# Side-chain changes in a minibinder against a Bacillaceae transposase family protein

The starting design is a 93-residue minibinder that meets its target, a transposase family protein from Bacillaceae, mainly through its second and third helices. All structures and binding outcomes here come from computation, not from experiment.

Target sequence: MTENELLQMALNLGSGWKVDYVEFNPNEKKLHIFISTVKGSTFECPTCGNQAPIYDHGRERIWRHLNFFQFETYIHGRLPRTYCSQCNGSPKTIRPNWAIERSGFSV

Starting binder: QRYLDLILNLFPEGSPEERKLNAKHNLDLIKSAAGKKVFLSFLKKYEGLDATIIVTEKDKNTVEITIEVDGRKIIMTFDLKKPKYVDYSIEEN

The predicted pose of the binder on its target:
Amino acid sequence: MTENELLQMALNLGSGWKVDYVEFNPNEKKLHIFISTVKGSTFECPTCGNQAPIYDHGRERIWRHLNFFQFETYIHGRLPRTYCSQCNGSPKTIRPNWAIERSGFSV
Amino acid sequence: QRYLDLILNLFPEGSPEERKLNAKHNLDLIKSAAGKKVFLSFLKKYEGLDATIIVTEKDKNTVEITIEVDGRKIIMTFDLKKPKYVDYSIEEN
């Protein structure tokens, strides 16, 4: 099991996400984790909760995650928008539980 | 001394709320099979230490951490309600 796979499991990102690579800055004690969506994945529609395919991705964002041991941990990624045929609406950005705005640990 | 610092680093500095959140998060990571492997991999890769670690929740505010490294057994007890973790004991073989 690779270090990226272990971090993915330890972060509990969900089955639709993967860790692409990790940058470790030992002098600053910072851990940067770069994630992306898995090709072909579906995500919960924010409106109805049904699984929906990815429509597109938003801009690159950085979230301050809880520390991984002694390391200040930053998650880098783009949130997908879903297009839910059952809601018949515009594409909507998902709200993963690890990327909550206005927490003490979001960028 | 170095081993103590490695354990204390599981409880990073911050506001009282930040310290509690980070401590709980790191303890949950080390209790998990995946998180334990990551922690021990970091100890090996970045500190050069081959260790084992066991986390035991004595009650909701009391955690015992046992680490074995270099033939020594270190047992530390933490009171999670305190601003910093100061109540610990160390056993060496």

Binder helix 2 lies along the target loop running from Leu66 to Phe71, where the binder's Asn22 and His25 hydrogen-bond to the backbone of target Asn67, and its Asn26 to that of target Phe69. The binder's Leu10, Leu29, Ile30 and Phe39 gather around the same phenylalanine. Helix 3 rests against the target's helical residues Leu6, Leu7 and Met9, and binder Lys45 forms a salt bridge with target Glu3.

Each variant is built on, and compared with, the best design up to that point, called the baseline.

## Ala34→Leu

Ala34→Leu, in binder helix 3, reduces predicted binding. The alanine sits against target Met9, whereas the leucine variant cannot be placed reliably on the target. There may be too little room between the helices for a larger side chain, though that is an inference.

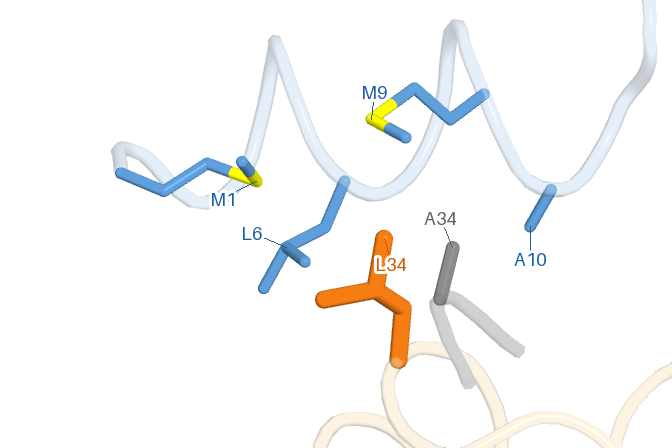
Ala34→Leu, with the old side chain in gray, the new one in orange, and target Leu6, Met9 and Ala10 in blue. Here and below, any dashes link polar atoms that lie close in one sampled model; some don't hold up in repeat predictions, and the text doesn't count them.

## Asn22→Lys

Predicted binding is reduced by Asn22→Lys in helix 2. The binder's asparagine lies against target Asn67 and hydrogen-bonds to its backbone, and with lysine the modelled complex becomes uncertain. A bond to backbone demands a particular distance and angle, which a long, flexible amine probably meets less well than a short amide.

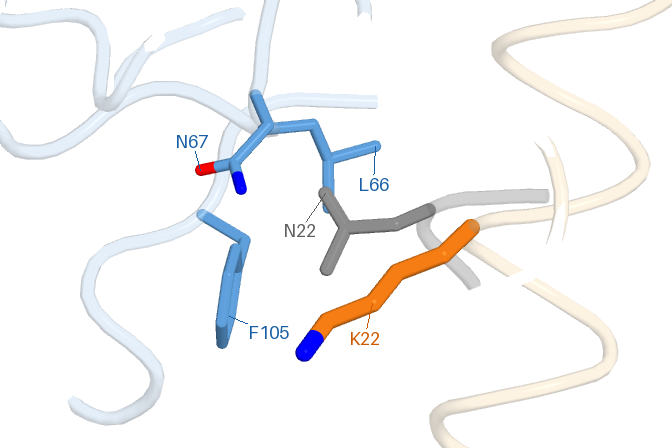
Asn22→Lys beside target Leu66, Asn67 and Phe105.

## Asn9→Glu

The helix 1 change Asn9→Glu reduces predicted binding. Binder Asn9 contacts target Gln70, but the variant has no dependable placement from which to read new contacts. Glutamate adds both length and negative charge, and either could be responsible.

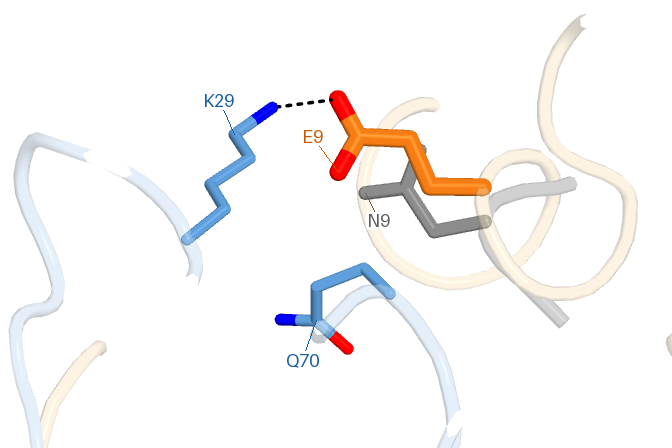
Asn9→Glu with target Lys29 and Gln70.

## Phe39→Asp

With Phe39→Asp in helix 3, predicted binding is reduced. The original ring leans on target Phe69, and how the aspartate variant docks is unclear. A likely explanation is that a small carboxylate, which is costly to take out of water, makes a poor partner for an aromatic ring.

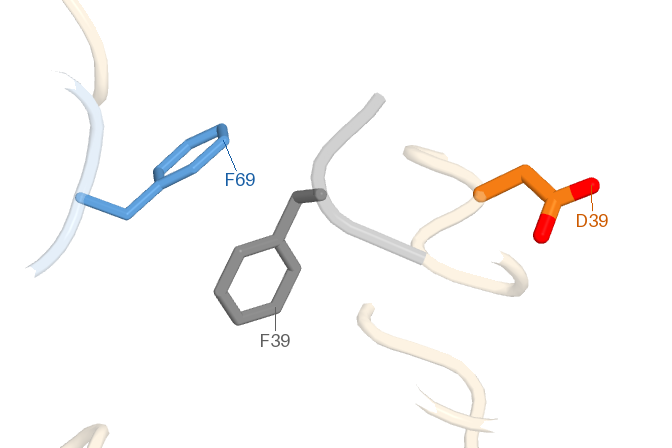
Phe39→Asp near target Phe69, with the variant superimposed on the earlier design's pose.

## Ile30→Leu

Ile30→Leu, in helix 2, improves predicted binding. Both isomers touch target Phe69, while contacts elsewhere are lost, between binder Leu29 and target Ala10 and between binder Val38 and target Phe68. The contacts therefore do not explain the gain. Leucine branches farther from the backbone and generally suits helices better, which may help. This variant becomes the baseline.

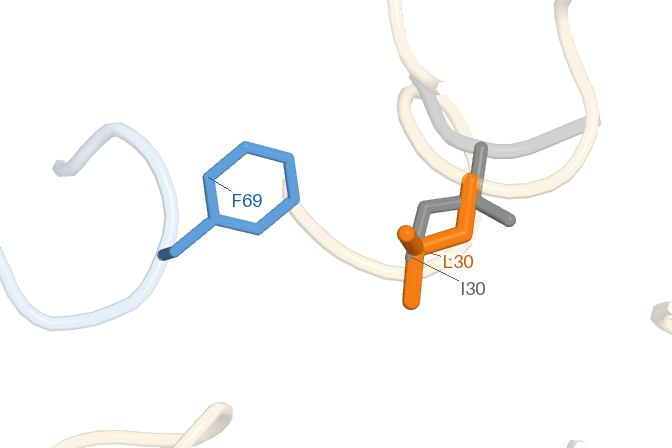
Ile30→Leu next to target Phe69.

## Ser41→Met

Predicted binding improves with Ser41→Met in helix 3. The serine only grazes target Glu3, whereas methionine lies against both Glu3 and Leu7 of the target. Binder Ala34 also picks up target Ala10. The longer, flexible, nonpolar side chain seems to cover a part of the target helix that serine cannot reach, and Met41 is carried forward.

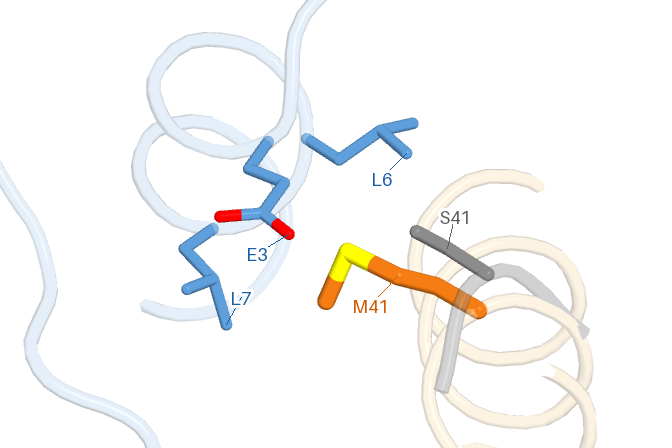
Ser41→Met with target Glu3, Leu6 and Leu7.

## Leu21→Phe/Lys45→Glu

Together, Leu21→Phe/Lys45→Glu greatly reduce predicted binding. Binder position 21, in helix 2, stays marginal, with leucine brushing target Leu66 and Phe105 and phenylalanine brushing Leu66 and Arg102. In helix 3, binder Lys45 touches target Phe24 and pairs with target Glu3, while its replacement puts a negative charge beside that glutamate. Binder Ala34 also loses target Ala10.

Turning attraction into repulsion is a plausible cause, but the pair does not reveal how much each change costs.

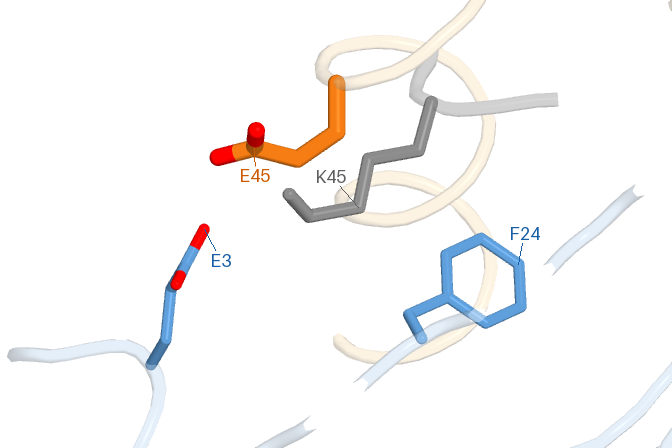
Lys45→Glu with target Glu3 and Phe24.

## His25→Ile/Asn26→Val

The double change His25→Ile/Asn26→Val in helix 2 sharply reduces predicted binding. In the baseline, these binder residues hydrogen-bond to the target backbone at Asn67 and Phe69 and touch target Leu66, Phe68 and Phe69. The variant yields no trustworthy complex. Neither new side chain can hydrogen-bond, and both branch close to the helix backbone, so lost bonds and poor fit could each contribute, at either position.

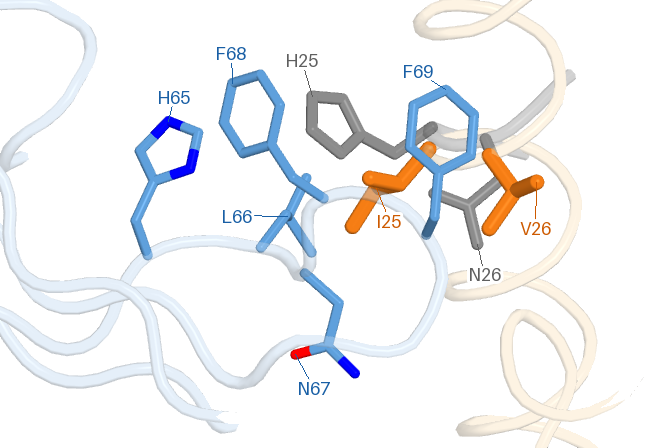
His25→Ile/Asn26→Val overlaid on the earlier design's pose, alongside target His65 through Phe69.

## Pro83→Ala

Pro83→Ala, in binder strand 4, improves predicted binding. Neither residue keeps in contact with the target. Elsewhere, binder Asp5 gains a salt bridge to target Lys29 and a backbone hydrogen bond with target Gln70, and binder Pro12 meets target Asn67, although binder Ala34 parts from target Ala10.

The effect is presumably indirect. Proline restricts the backbone and lacks the amide hydrogen used in strand pairing, so replacing it may let the fold settle differently. Ala83 joins the baseline.

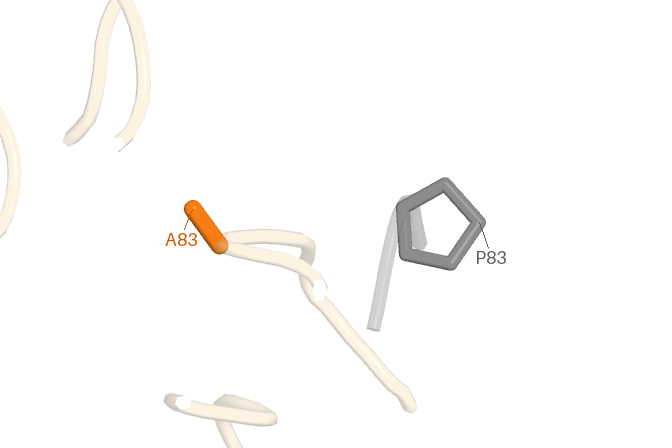
Pro83→Ala, with the old binder superimposed on the new pose and no target residue near enough to draw.

## His25→Ser

Predicted binding is reduced with His25→Ser. Serine still touches target Leu66, but gives up the histidine's contact with target Phe68 and its bond to the Asn67 backbone. Binder Asp5 loses its salt bridge, and binder Phe42 loses target Phe24 and Phe69. Serine appears too short to stand in for a ring that both hydrogen-bonds and covers nonpolar surface.

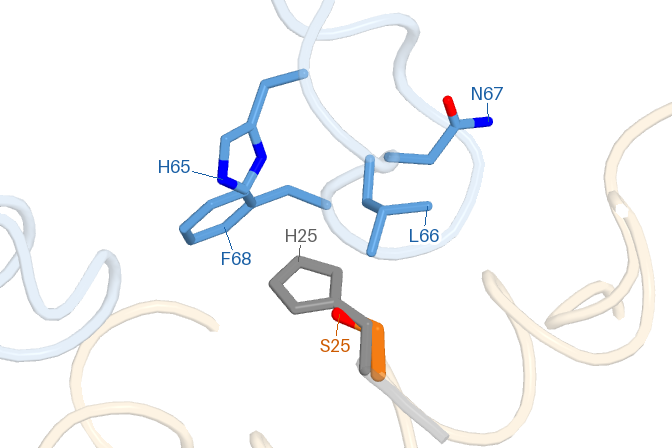
His25→Ser with target His65, Leu66, Asn67 and Phe68.

## Leu21→Arg

Leu21→Arg reduces predicted binding. In this baseline the binder's leucine skims target Leu66, Arg102 and Ser103, and arginine makes similarly faint contact with target Leu66, Ser106 and Val107. These contacts offer no clear explanation, although the added charge finds no salt-bridge partner on the target.

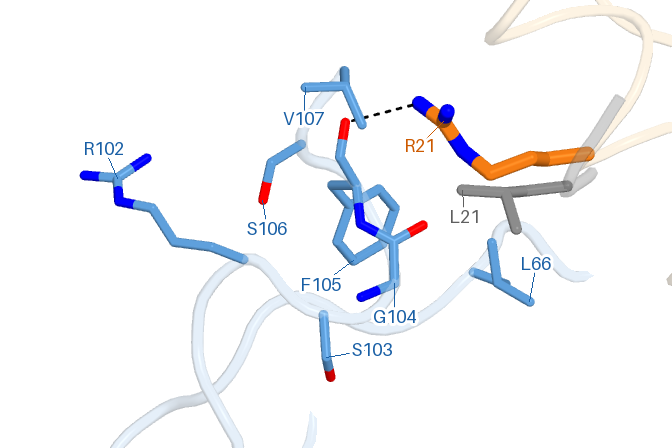
Leu21→Arg with target Leu66 and the stretch from Arg102 to Val107.

## Leu21→Ile

A large reduction in predicted binding follows Leu21→Ile. Of the leucine's light contacts, only target Leu66 remains. The neighboring binder Asn22 loses both its packing and its hydrogen bond with target Asn67, and the backbone hydrogen bond between binder Asp5 and target Gln70 also goes.

Isoleucine's branch near the backbone may disturb how helix 2 meets the target loop. If so, a residue with little contact of its own matters through what it does to its neighbors.

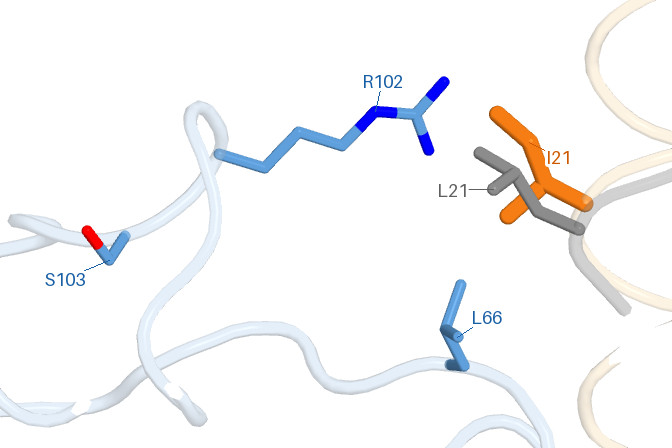
Leu21→Ile near target Leu66, Arg102 and Ser103.

## His25→Gln

His25→Gln strongly reduces predicted binding. Glutamine touches target Leu66 and hydrogen-bonds to the backbone of both Leu66 and Asn67, but the contact with target Phe68 is gone. Binder Pro12 also leaves target Asn67, and binder Asp5 loses the backbone hydrogen bond with target Gln70.

Hydrogen bonding alone is apparently not enough here. Both serine and glutamine lose target Phe68, which suggests that the histidine ring's shape matters, though it does not explain why glutamine fares worse.

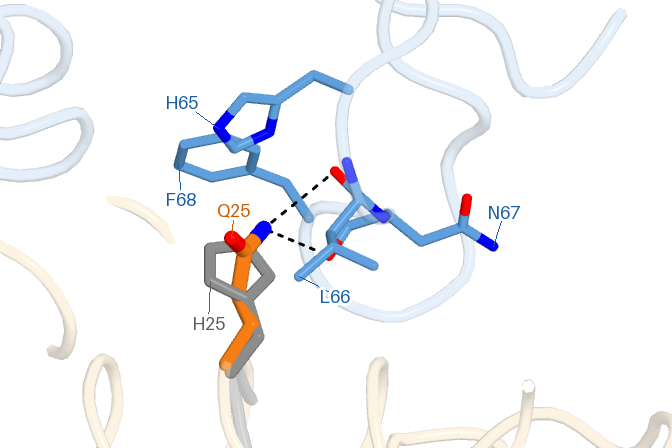
His25→Gln beside target residues His65 to Phe68.

## Phe39→Tyr

The variant Phe39→Tyr has reduced predicted binding. Its ring still meets target Phe69, which now touches binder Pro12 too. However, binder Val38 loses target Phe68, and binder Asp5 loses its salt bridge to target Lys29 and the backbone bond with Gln70. Taken with the aspartate result, this suggests that the site prefers a wholly nonpolar side chain.

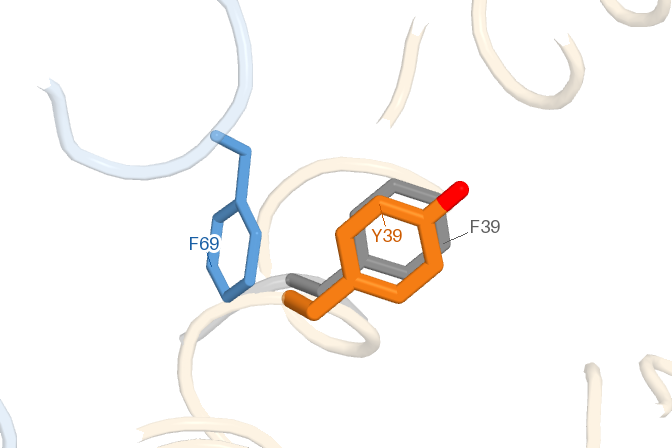
Phe39→Tyr next to target Phe69.

## Met76→Val/Leu80→Ile

Predicted binding is improved by Met76→Val/Leu80→Ile. Binder position 76 is in strand 3 and position 80 in a loop, and neither has a lasting target contact before or after. At the interface, binder Asn26 gains a hydrogen bond to the backbone of target Asn67. Valine generally suits strands, so a subtle adjustment of the fold is possible, but neither change can be credited alone. Both pass into the baseline.

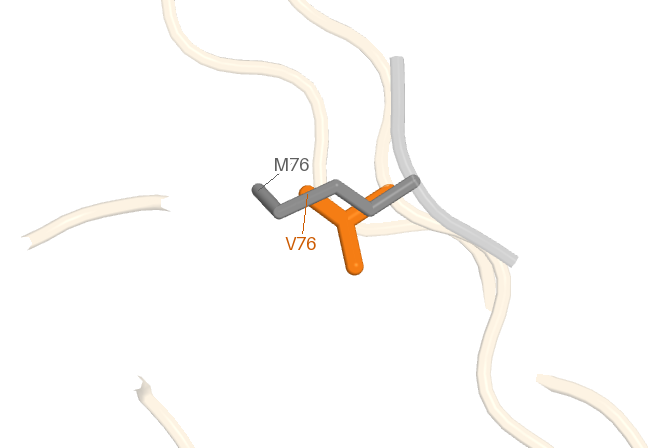
Met76→Val, with no target residue close enough to be shown.

## Tyr46→Ser

Tyr46→Ser, in helix 3, leaves predicted binding essentially unchanged. Tyrosine touches target Phe24, Pro26 and Phe71 and hydrogen-bonds to the Pro26 backbone, while serine retains only the packing against Pro26. Binder Asn26 loses its bond to target Asn67, and binder Phe42 loses target Phe68.

Gains elsewhere may compensate, since binder Arg2 now hydrogen-bonds to target Asn27 and binder Asn9 settles against target Gln70. A well-connected residue is not necessarily indispensable. With no net benefit, the baseline keeps Tyr46.

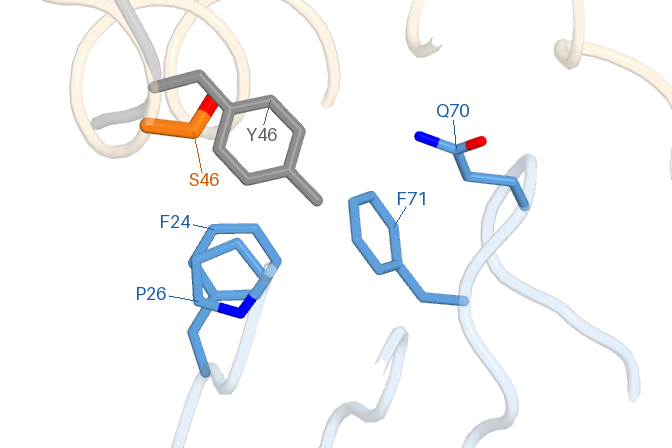
Tyr46→Ser with target Phe24, Pro26, Gln70 and Phe71.

## Leu6→Ile/Asn9→Ser

Leu6→Ile/Asn9→Ser, both in binder helix 1, greatly reduce predicted binding. The leucine rests on target Gln70 and Phe71, and isoleucine holds neither. Serine touches and hydrogen-bonds to target Gln70, where asparagine only brushes Phe69 and Gln70.

Binder Ala34 and Met41 gain contacts with target Ala10 and Leu6 respectively, but binder Asp5 loses bonds to target Lys29 and Gln70, and binder Asn26 its bond to target Asn67. Helix 1 may sit less well, though this variant alone cannot separate the two changes.

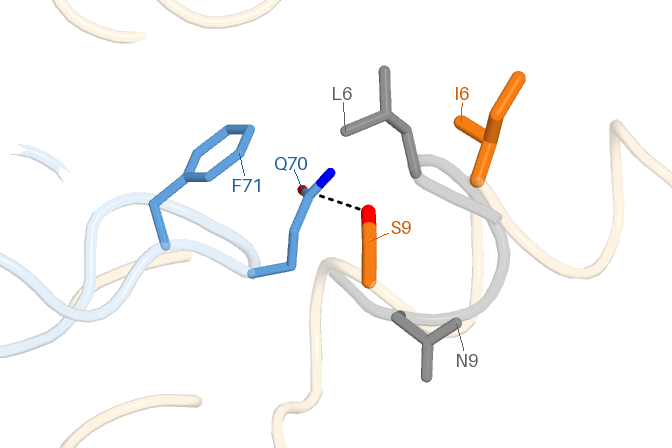
Leu6→Ile/Asn9→Ser beside target Gln70 and Phe71.

## Asn9→Ser

On its own, Asn9→Ser reduces predicted binding. The serine engages target Gln70 more closely than asparagine does, with packing and hydrogen bonds, including a backbone-to-backbone bond. Meanwhile binder Leu6 loses target Gln70, and binder Asp5 loses its salt bridge to target Lys29 and a hydrogen bond to Gln70.

The new bonds seem to come at the expense of more useful ones nearby. Because the reduction is smaller than with the pair, Leu6→Ile probably adds a cost of its own, at least alongside serine.

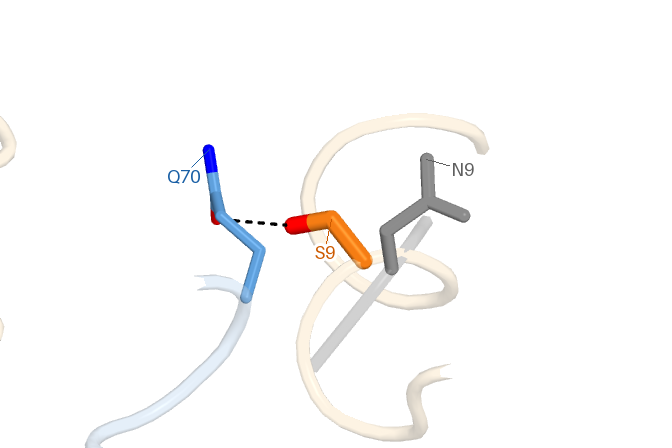
Asn9→Ser with target Gln70.

## The resulting design

The best design overall carries Ile30→Leu/Ser41→Met/Met76→Val/Leu80→Ile/Pro83→Ala. Its predicted binding is greatly improved over the start, and its interface is modelled with confidence.

Final binder: QRYLDLILNLFPEGSPEERKLNAKHNLDLLKSAAGKKVFLMFLKKYEGLDATIIVTEKDKNTVEITIEVDGRKIIVTFDIKKAKYVDYSIEEN

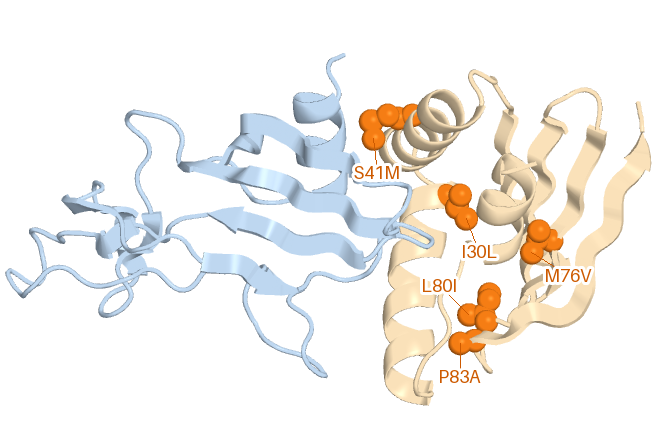
The whole final complex, with the target in pale blue, the binder in pale orange and the side chains that differ from the start as orange spheres.

## What this target wants from a binder

The predictions favor a binder that satisfies both the backbone and the nonpolar side chains of the target's Leu66 to Phe71 loop. Binder Asn22, His25 and Asn26 supply the hydrogen bonds to that backbone, with short amides at 22 and 26 and a ring at 25 that also reaches target Phe68. Around target Phe68, Phe69 and Phe71, the favored design presents hydrophobic side chains, namely Leu6, Leu10, Leu29, Leu30, Val38, Phe39 and Phe42. Leucine is preferred to isoleucine at binder position 30, and phenylalanine to tyrosine or aspartate at 39.

Against the target helix, the predictions favor a small residue at binder position 34, a long nonpolar one at 41 and, probably, a positive charge at 45 facing target Glu3. They also favor keeping binder Asn9 and Leu21, despite their light contacts, and preserving the bonds from binder Asp5 to target Lys29 and Gln70. Binder position 46 tolerates serine. Away from the interface, the binder's Ala83 and its Val76 and Ile80 pair are favored.

The binder changes to avoid, on these predictions, are added bulk at 34, polarity at 39, isoleucine or arginine at 21, glutamate or serine at 9, probably an acid at 45, and replacements for the helix 2 residues that hydrogen-bond to the target's backbone.